Engineer: The target is a fungal HPt domain-containing protein, possibly just one domain of it. The site is mostly helical, with an acidic loop, and the binder is a nanobody.

Target sequence: MTTFDQLLDMDDEDDHGFSFSIVSNYFEQAEATFKEMDTALNKGDLSELSRLGHFLKGSSAAIGLSKVKKTCERIQNIGNRQDGEERLTEAEALKRIESLLEQVKEEYAEAEAHLKSIYEEAR

Starting nanobody: QVQLVESGGGLVQAGGSLTLSCVASGRTFTIPVMGWFRQAPGKEREFVAAIQWISGTTNYADSVKGRFTISRDDAKNTVYLQMNSLKPEETAVYYCAAYAIDYNSDPGGPKVYWGQGTQVTVSS

Structure prediction before any mutation:
Amino acid sequence: MTTFDQLLDMDDEDDHGFSFSIVSNYFEQAEATFKEMDTALNKGDLSELSRLGHFLKGSSAAIGLSKVKKTCERIQNIGNRQDGEERLTEAEALKRIESLLEQVKEEYAEAEAHLKSIYEEAR
Amino acid sequence: QVQLVESGGGLVQAGGSLTLSCVASGRTFTIPVMGWFRQAPGKEREFVAAIQWISGTTNYADSVKGRFTISRDDAKNTVYLQMNSLKPEETAVYYCAAYAIDYNSDPGGPKVYWGQGTQVTVSS
């Protein structure tokens, strides 16, 4: 049973209204965060990219989106110019984050479709 | 720690009305979603209503639509549940729930916090 299944279990069996409100809020926050990441990337603002990665990592973990969480964690760390044990130049970090931002948007789109289908079936 | 305190419960006749309130308190926190659940004796806890704090978007259980209204007072970190046309089967302990970020605790992202509950009794 995943973290998301635990969130569903806090609601009753036939009405997942509270978890739906949580997931709906997450979609709004994630969309806004991706726009902020695009802006930060265009400005070369690694510190902001790290902050935004950290924020979305936590939000994604809270609803059990493991792929999005992991990619956001890499963005957070690379925004601090570290990728694993590798220390990065500013230019290297920005280039990797550009690629990861594209990846996380794809992972998010897949997760969004899956989550919406769960609530559509439950209604 | 984010703490939730419910109030407004009590005894009311069928067809009557009550307003519940829930105050969120603590140091440095935000609450994206807040809502109400209820649990009747011997039954599973069930969802009643929720509100998204920023957008004001509300969501209700089908059994209460048109009779219950959730609202918020942003300045007081307070959510309200106006309950009209109450039925005896709505006798339960009503719990406030908040999906909140507590910046003073171990930050792993938002978590769900629960109040201690307030008793609502609807007599026939």

How do they meet?

Analyst: The target's Phe18 lies against the binder's Val33, Phe37, Phe47, Ala50, Ala97, Tyr99 and Val112, with target Met10 and Ile22 extending the hydrophobic patch. Numbering is sequential along each chain, not an antibody scheme. All structures and binding effects here are computed rather than measured.

Engineer: Call the best design so far the template, with every change made to it. What about valine 33 to isoleucine, alanine 97 to glycine and tyrosine 99 to arginine?

Analyst: The variant ranks far lower, with no reliable pose. All three original residues touch target Phe18, so putting a charge there while reshaping its neighbours may spoil the patch.

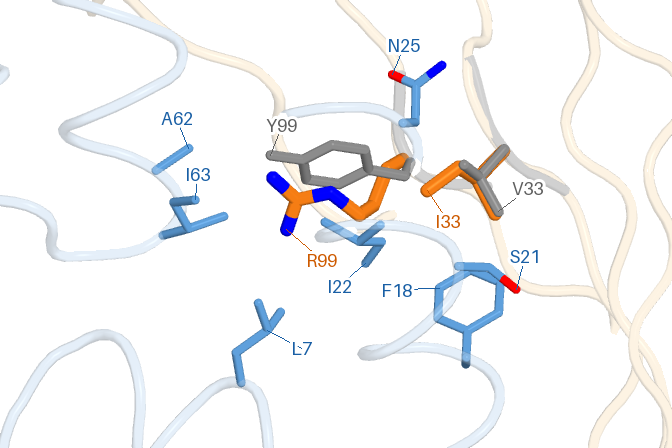
Tyrosine 99 to arginine and valine 33 to isoleucine, overlaid on the template's pose near target Phe18 and Ile22, with old side chains gray, new ones orange and target residues blue. Here and below, any dashes link polar atoms that lie close in one sampled model; the description keeps to bonds found in a majority of the models.

Engineer: And alanine 97 to methionine with tyrosine 99 to leucine?

Analyst: Predicted affinity falls. The originals meet target Phe18, but their replacements cannot be placed confidently. Both are hydrophobic, which suggests that shape matters too.

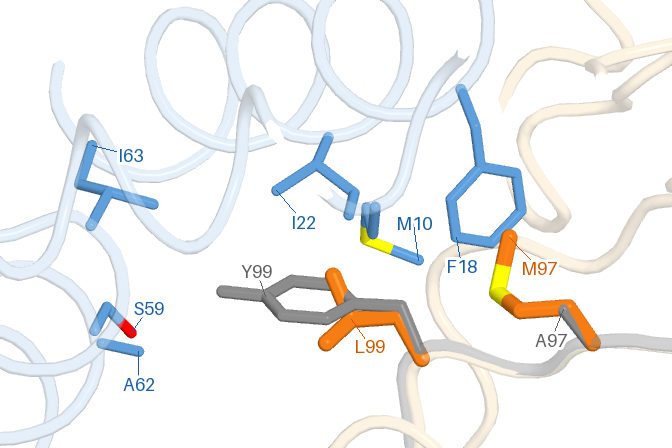
Tyrosine 99 to leucine and alanine 97 to methionine, overlaid on the template's pose near target Phe18 and Ile22.

Engineer: What about tyrosine 99 to serine and glycine 108 to serine?

Analyst: This ranks higher and becomes the template. Ser99 still touches target Phe18 and Ile22, and position 108 still has no steady partner. Binder Ile101 now reaches target Ala62, while Phe47 and Tyr103 gain backbone hydrogen bonds to target Asp12 and His54, respectively. Binder Phe37 and Trp114 lose target Met10. The smaller residue at 99 may let the CDR3 loop resettle, but neither change is isolated.

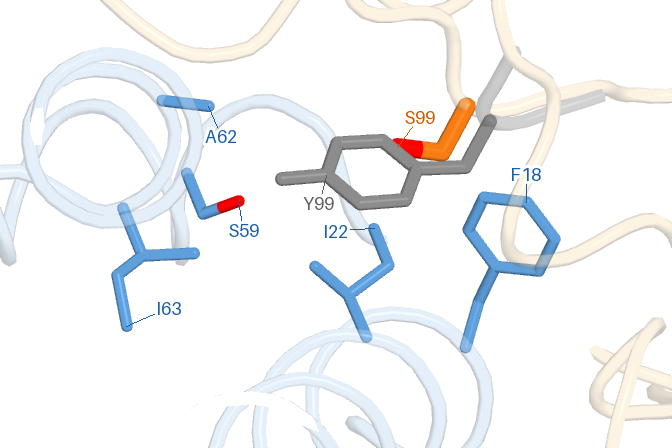
Tyrosine 99 to serine, with target Phe18, Ile22 and Ala62.

Engineer: Proline 32 to serine, asparagine 59 to histidine and tyrosine 103 to valine?

Analyst: Predicted affinity falls sharply, and the pose is uncertain. In the template, binder Asn59 hydrogen-bonds to the backbone of target Gly17, and Tyr103 to target His54 and Ser59. Disturbing these bonds may cost more than altering Pro32, which only grazes target Asn25.

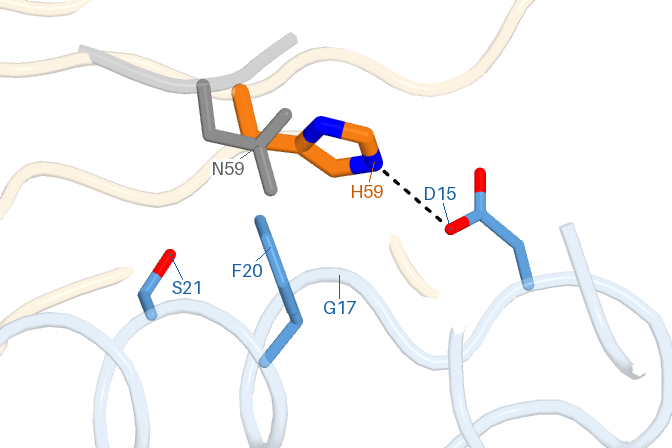
Asparagine 59 to histidine, with target Gly17 and Ser21.

Engineer: How about proline 32 to tyrosine, serine 99 to histidine and lysine 111 to asparagine?

Analyst: The variant ranks far higher, and all three changes carry forward. Where Pro32 and Lys111 hardly reach the target, Tyr32 lies against its Ser59 and Ala62, bonding to the Ser59 backbone, and Asn111 bonds to the Ala62 backbone. His99 keeps serine's contacts and also bonds to that Ala62 backbone. Binder Tyr103 gives up several contacts, while Pro110 gains target Gln6. Small target residues probably leave backbone accessible to these polar side chains, though the credit cannot be divided.

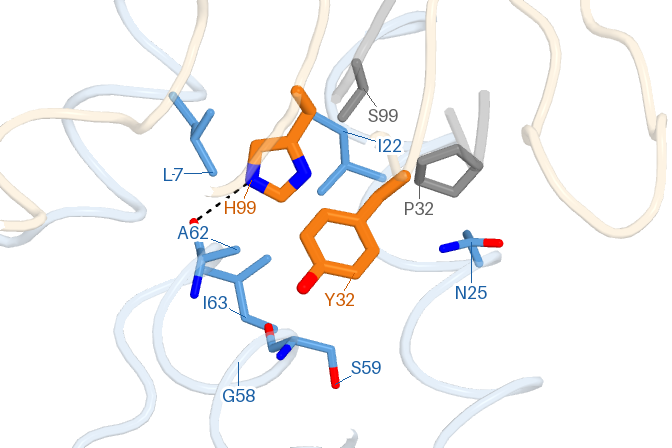
Serine 99 to histidine and proline 32 to tyrosine, with target Ile22, Ser59 and Ala62.

Engineer: Glycine 109 to proline and proline 110 to leucine?

Analyst: That ranks lower. Pro110 rests on target Gln6, Leu7 and Met10, and Gly109 brushes target Thr3 and Gln6, but neither replacement holds a contact. Moving the rigid proline may bend the loop away.

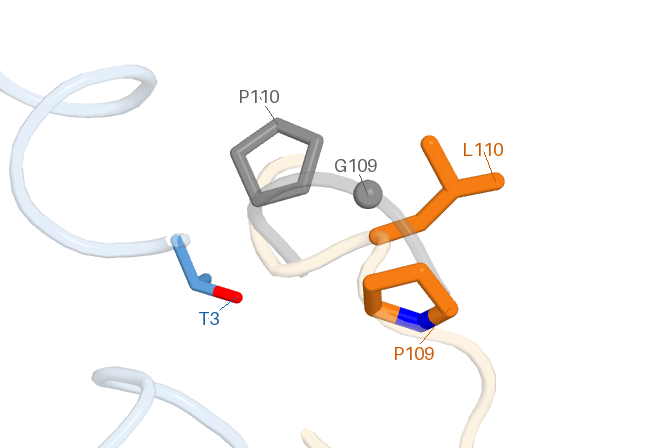
Proline 110 to leucine and glycine 109 to proline near target Thr3, with the template overlaid on the new pose.

Engineer: What of glycine 35 to serine, serine 55 to isoleucine and proline 110 to isoleucine?

Analyst: Predicted affinity falls steeply, and no dependable pose emerges. Gly35 and Ser55 only skim target Phe18 and Glu28, respectively. Losing the proline's fit is one possible cause, and crowding near Phe18 is another.

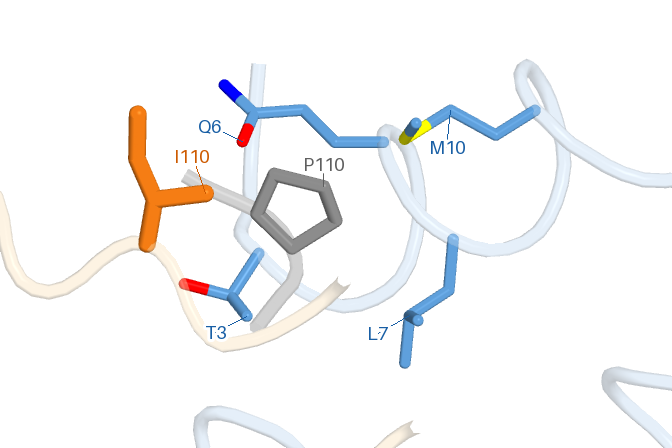
Proline 110 to isoleucine, overlaid on the template's pose near target Gln6, Leu7 and Met10.

Engineer: Alanine 50 to threonine with valine 112 to phenylalanine?

Analyst: It ranks far lower, without a trustworthy pose. Val112 sits against target Met10 and Phe18, and Ala50 lies at the edge of Phe18. Both replacements are larger and may overfill that space.

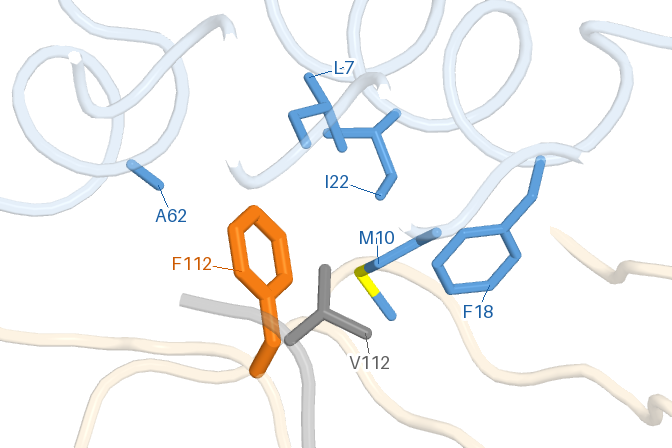
Valine 112 to phenylalanine, with target Met10 and Phe18.

Engineer: And histidine 99 to phenylalanine with tyrosine 103 to phenylalanine?

Analyst: There is a large fall in predicted affinity. Phe99 still touches target Ile22 and Ala62, but loses target Phe18 and cannot make histidine's hydrogen bond. Position 103 loses its faint contact with target His54, and Pro110 leaves target Gln6 and Leu7. A ring alone seems a poor substitute for histidine, though either change could contribute.

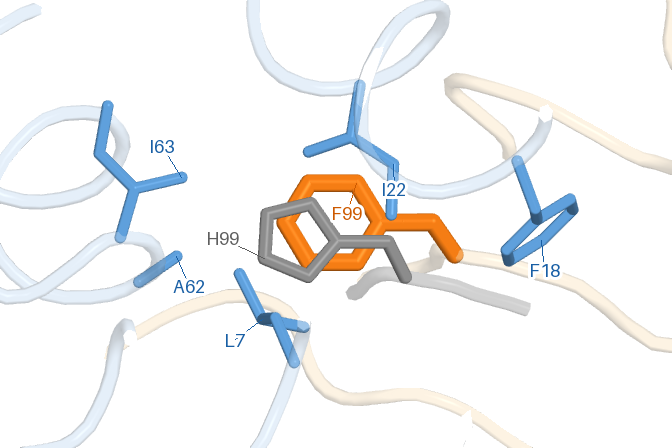
Histidine 99 to phenylalanine, with target Phe18, Ile22 and Ala62.

Engineer: Isoleucine 101 to phenylalanine, glycine 109 to asparagine and asparagine 111 to alanine?

Analyst: This variant ranks much lower. Binder positions 99, 101 and 111 all lose target Ala62, hydrogen bonds included. Pro110 moves onto it, and Asn109 grazes target Gly58 and Ala61. Alanine has no side-chain donor, which may help explain the loop's shift.

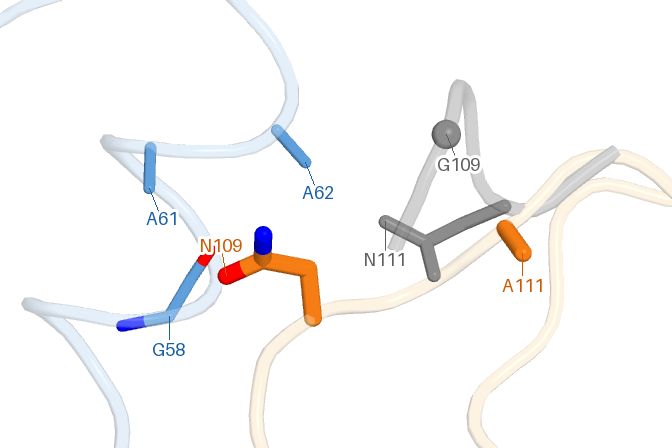
Asparagine 111 to alanine and glycine 109 to asparagine near target Gly58, Ala61 and Ala62, with the template overlaid on the new pose.

Engineer: What about glutamine 52 to serine, alanine 98 to phenylalanine and proline 110 to tryptophan?

Analyst: Modelled affinity falls a long way, and the pose is unresolved. Serine may be too short to reach target Asn25 as Gln52 does, while the big rings may not fit where Ala98 borders target Phe18 and Pro110 meets target Leu7.

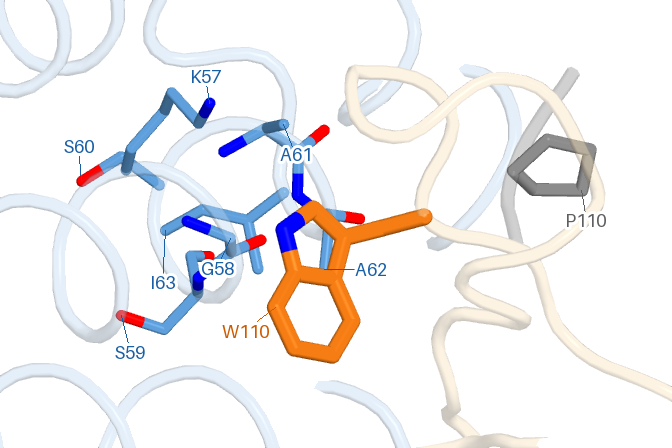
Proline 110 to tryptophan, overlaid on the template's pose near target Gly58, Ser59 and Ala62.

Engineer: Alanine 97 to aspartate, isoleucine 101 to valine and glycine 109 to arginine?

Analyst: These rank far lower, with no convincing placement. Aspartate brings a charge to where Ala97 touches target Phe18, which is probably costly. Shortening Ile101 beside target Ala62 or losing the flexible glycine could also matter.

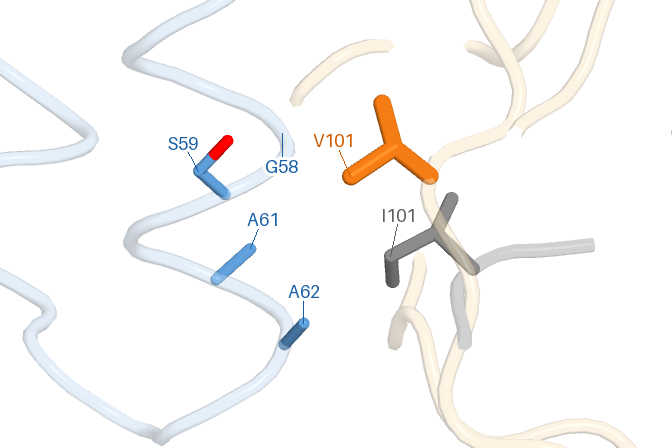
Isoleucine 101 to valine, with target Gly58 and Ala62.

Engineer: How do glutamine 52 to isoleucine, serine 105 to glycine and asparagine 111 to glutamate fare?

Analyst: Predicted affinity falls heavily. Ile52 keeps target Asn25 and adds Ser21, and position 105 stays out of steady contact. Glu111 loses target Ala62, plausibly because its carboxylate cannot donate a hydrogen bond. Binder Asn59 also loses its bond to target Gly17.

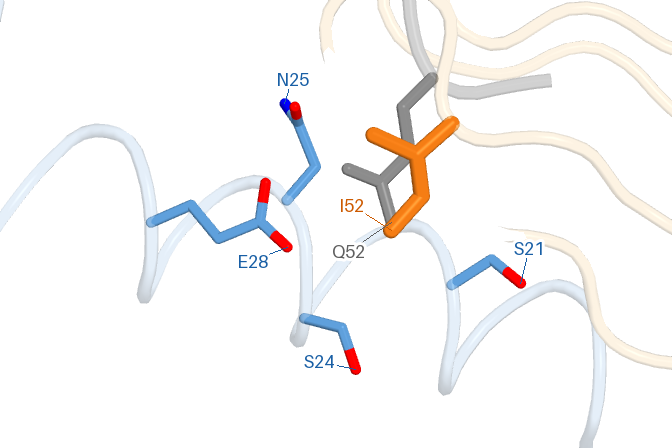
Glutamine 52 to isoleucine, with target Ser21 and Asn25.

Engineer: Isoleucine 101 to tyrosine and tyrosine 103 to glycine?

Analyst: The pair ranks far lower. Tyr101 lacks isoleucine's contact with target Ala62, and Gly103 lacks tyrosine's light touch on target His54. Binder Phe37 and Phe47 also lose target Asp11 and Asp12, respectively. A bulky ring or a looser loop may shift the whole nanobody.

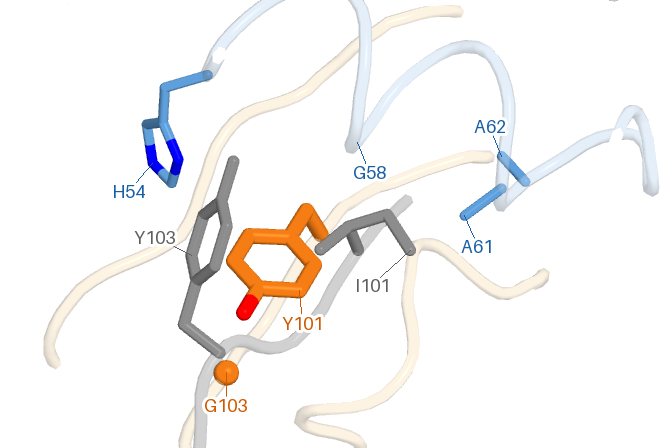
Isoleucine 101 to tyrosine and tyrosine 103 to glycine, with target His54 and Ala62.

Engineer: And tyrosine 32 to phenylalanine, alanine 97 to tyrosine and proline 110 to valine?

Analyst: Computed affinity falls sharply, leaving no reliable pose. Possible causes are the missing hydroxyl that bonds to target Ser59, added bulk against target Phe18, and the loss of proline beside target Leu7.

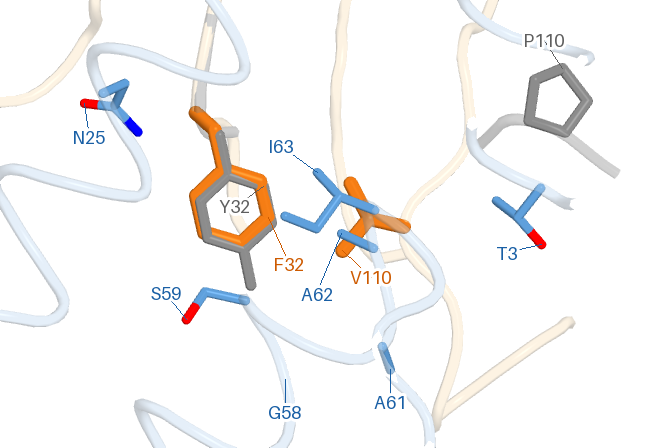
Proline 110 to valine and tyrosine 32 to phenylalanine, overlaid on the template's pose near target Thr3, Ser59 and Ala62.

Engineer: Glutamine 52 to arginine, isoleucine 54 to serine and isoleucine 101 to leucine?

Analyst: Predicted affinity rises, making this the template. Arg52 keeps target Asn25, adds Ser24 and forms a salt bridge with Glu28. Ser54 hydrogen-bonds to target Gln29, which isoleucine only brushes. Leu101 meets target Gly58 instead of Ala62, and the backbones of binder Ser108 and Gly109 bond to target Thr3, although Phe37 loses target Asp11. Polar partners seem to suit the target's polar helix face, but no change is tested alone.

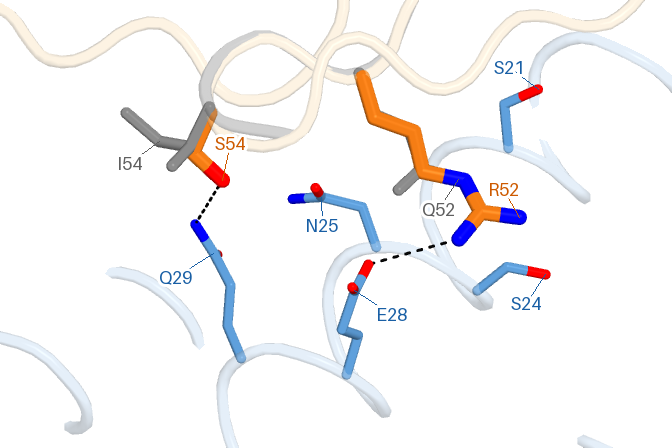
Glutamine 52 to arginine and isoleucine 54 to serine, with target Asn25, Glu28 and Gln29.

Engineer: What about serine 108 to threonine and proline 110 to tyrosine?

Analyst: That ranks far lower. Thr108 loses the bond to target Thr3, and Tyr110 leaves proline's site for target Gly58, Ser59 and Ala62. It may displace other binder residues there, since Tyr32 loses its hydrogen bond and Leu101 its contact.

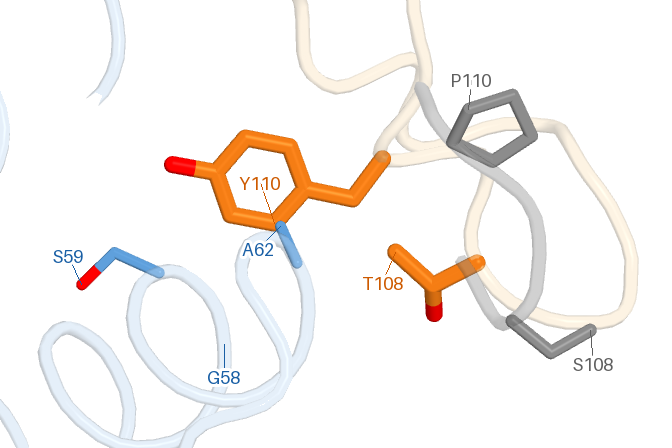
Proline 110 to tyrosine and serine 108 to threonine near target Gly58, Ser59 and Ala62, with the template overlaid on the new pose.

Engineer: Which design is best overall?

Analyst: The current template, which ranks far higher than the start. It carries Tyr32, Arg52, Ser54, His99, Leu101, Ser108 and Asn111, and its interface is predicted with confidence.

Final sequence: QVQLVESGGGLVQAGGSLTLSCVASGRTFTIYVMGWFRQAPGKEREFVAAIRWSSGTTNYADSVKGRFTISRDDAKNTVYLQMNSLKPEETAVYYCAAHALDYNSDPSGPNVYWGQGTQVTVSS

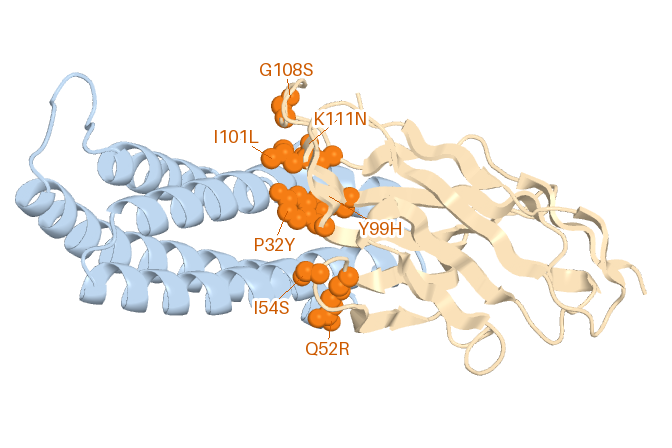
The final complex, with the target pale blue, the binder pale orange and side chains that differ from the start as orange spheres.

Engineer: So what does this target want from a binder?

Analyst: The predictions favor a snug hydrophobic cover for target Phe18 and Met10, supplied by binder Val33, Phe37, Phe47, Ala97, Val112 and Trp114, with Pro110 against target Gln6, Leu7 and Met10. They favor hydrogen-bond donors at binder 32, 99 and 111 for the backbone of target Ser59 and Ala62, and an aliphatic residue at 101. Binder Arg52, Ser54 and Asn59 provide a positive charge for target Glu28 and polar partners for its Gln29, Gly17 and Ser21.

They disfavor bulk or charge at binder 97, large rings at 101 or 112, removing those donors, and replacing Pro110. Because every variant combines changes, each of these preferences remains an inference.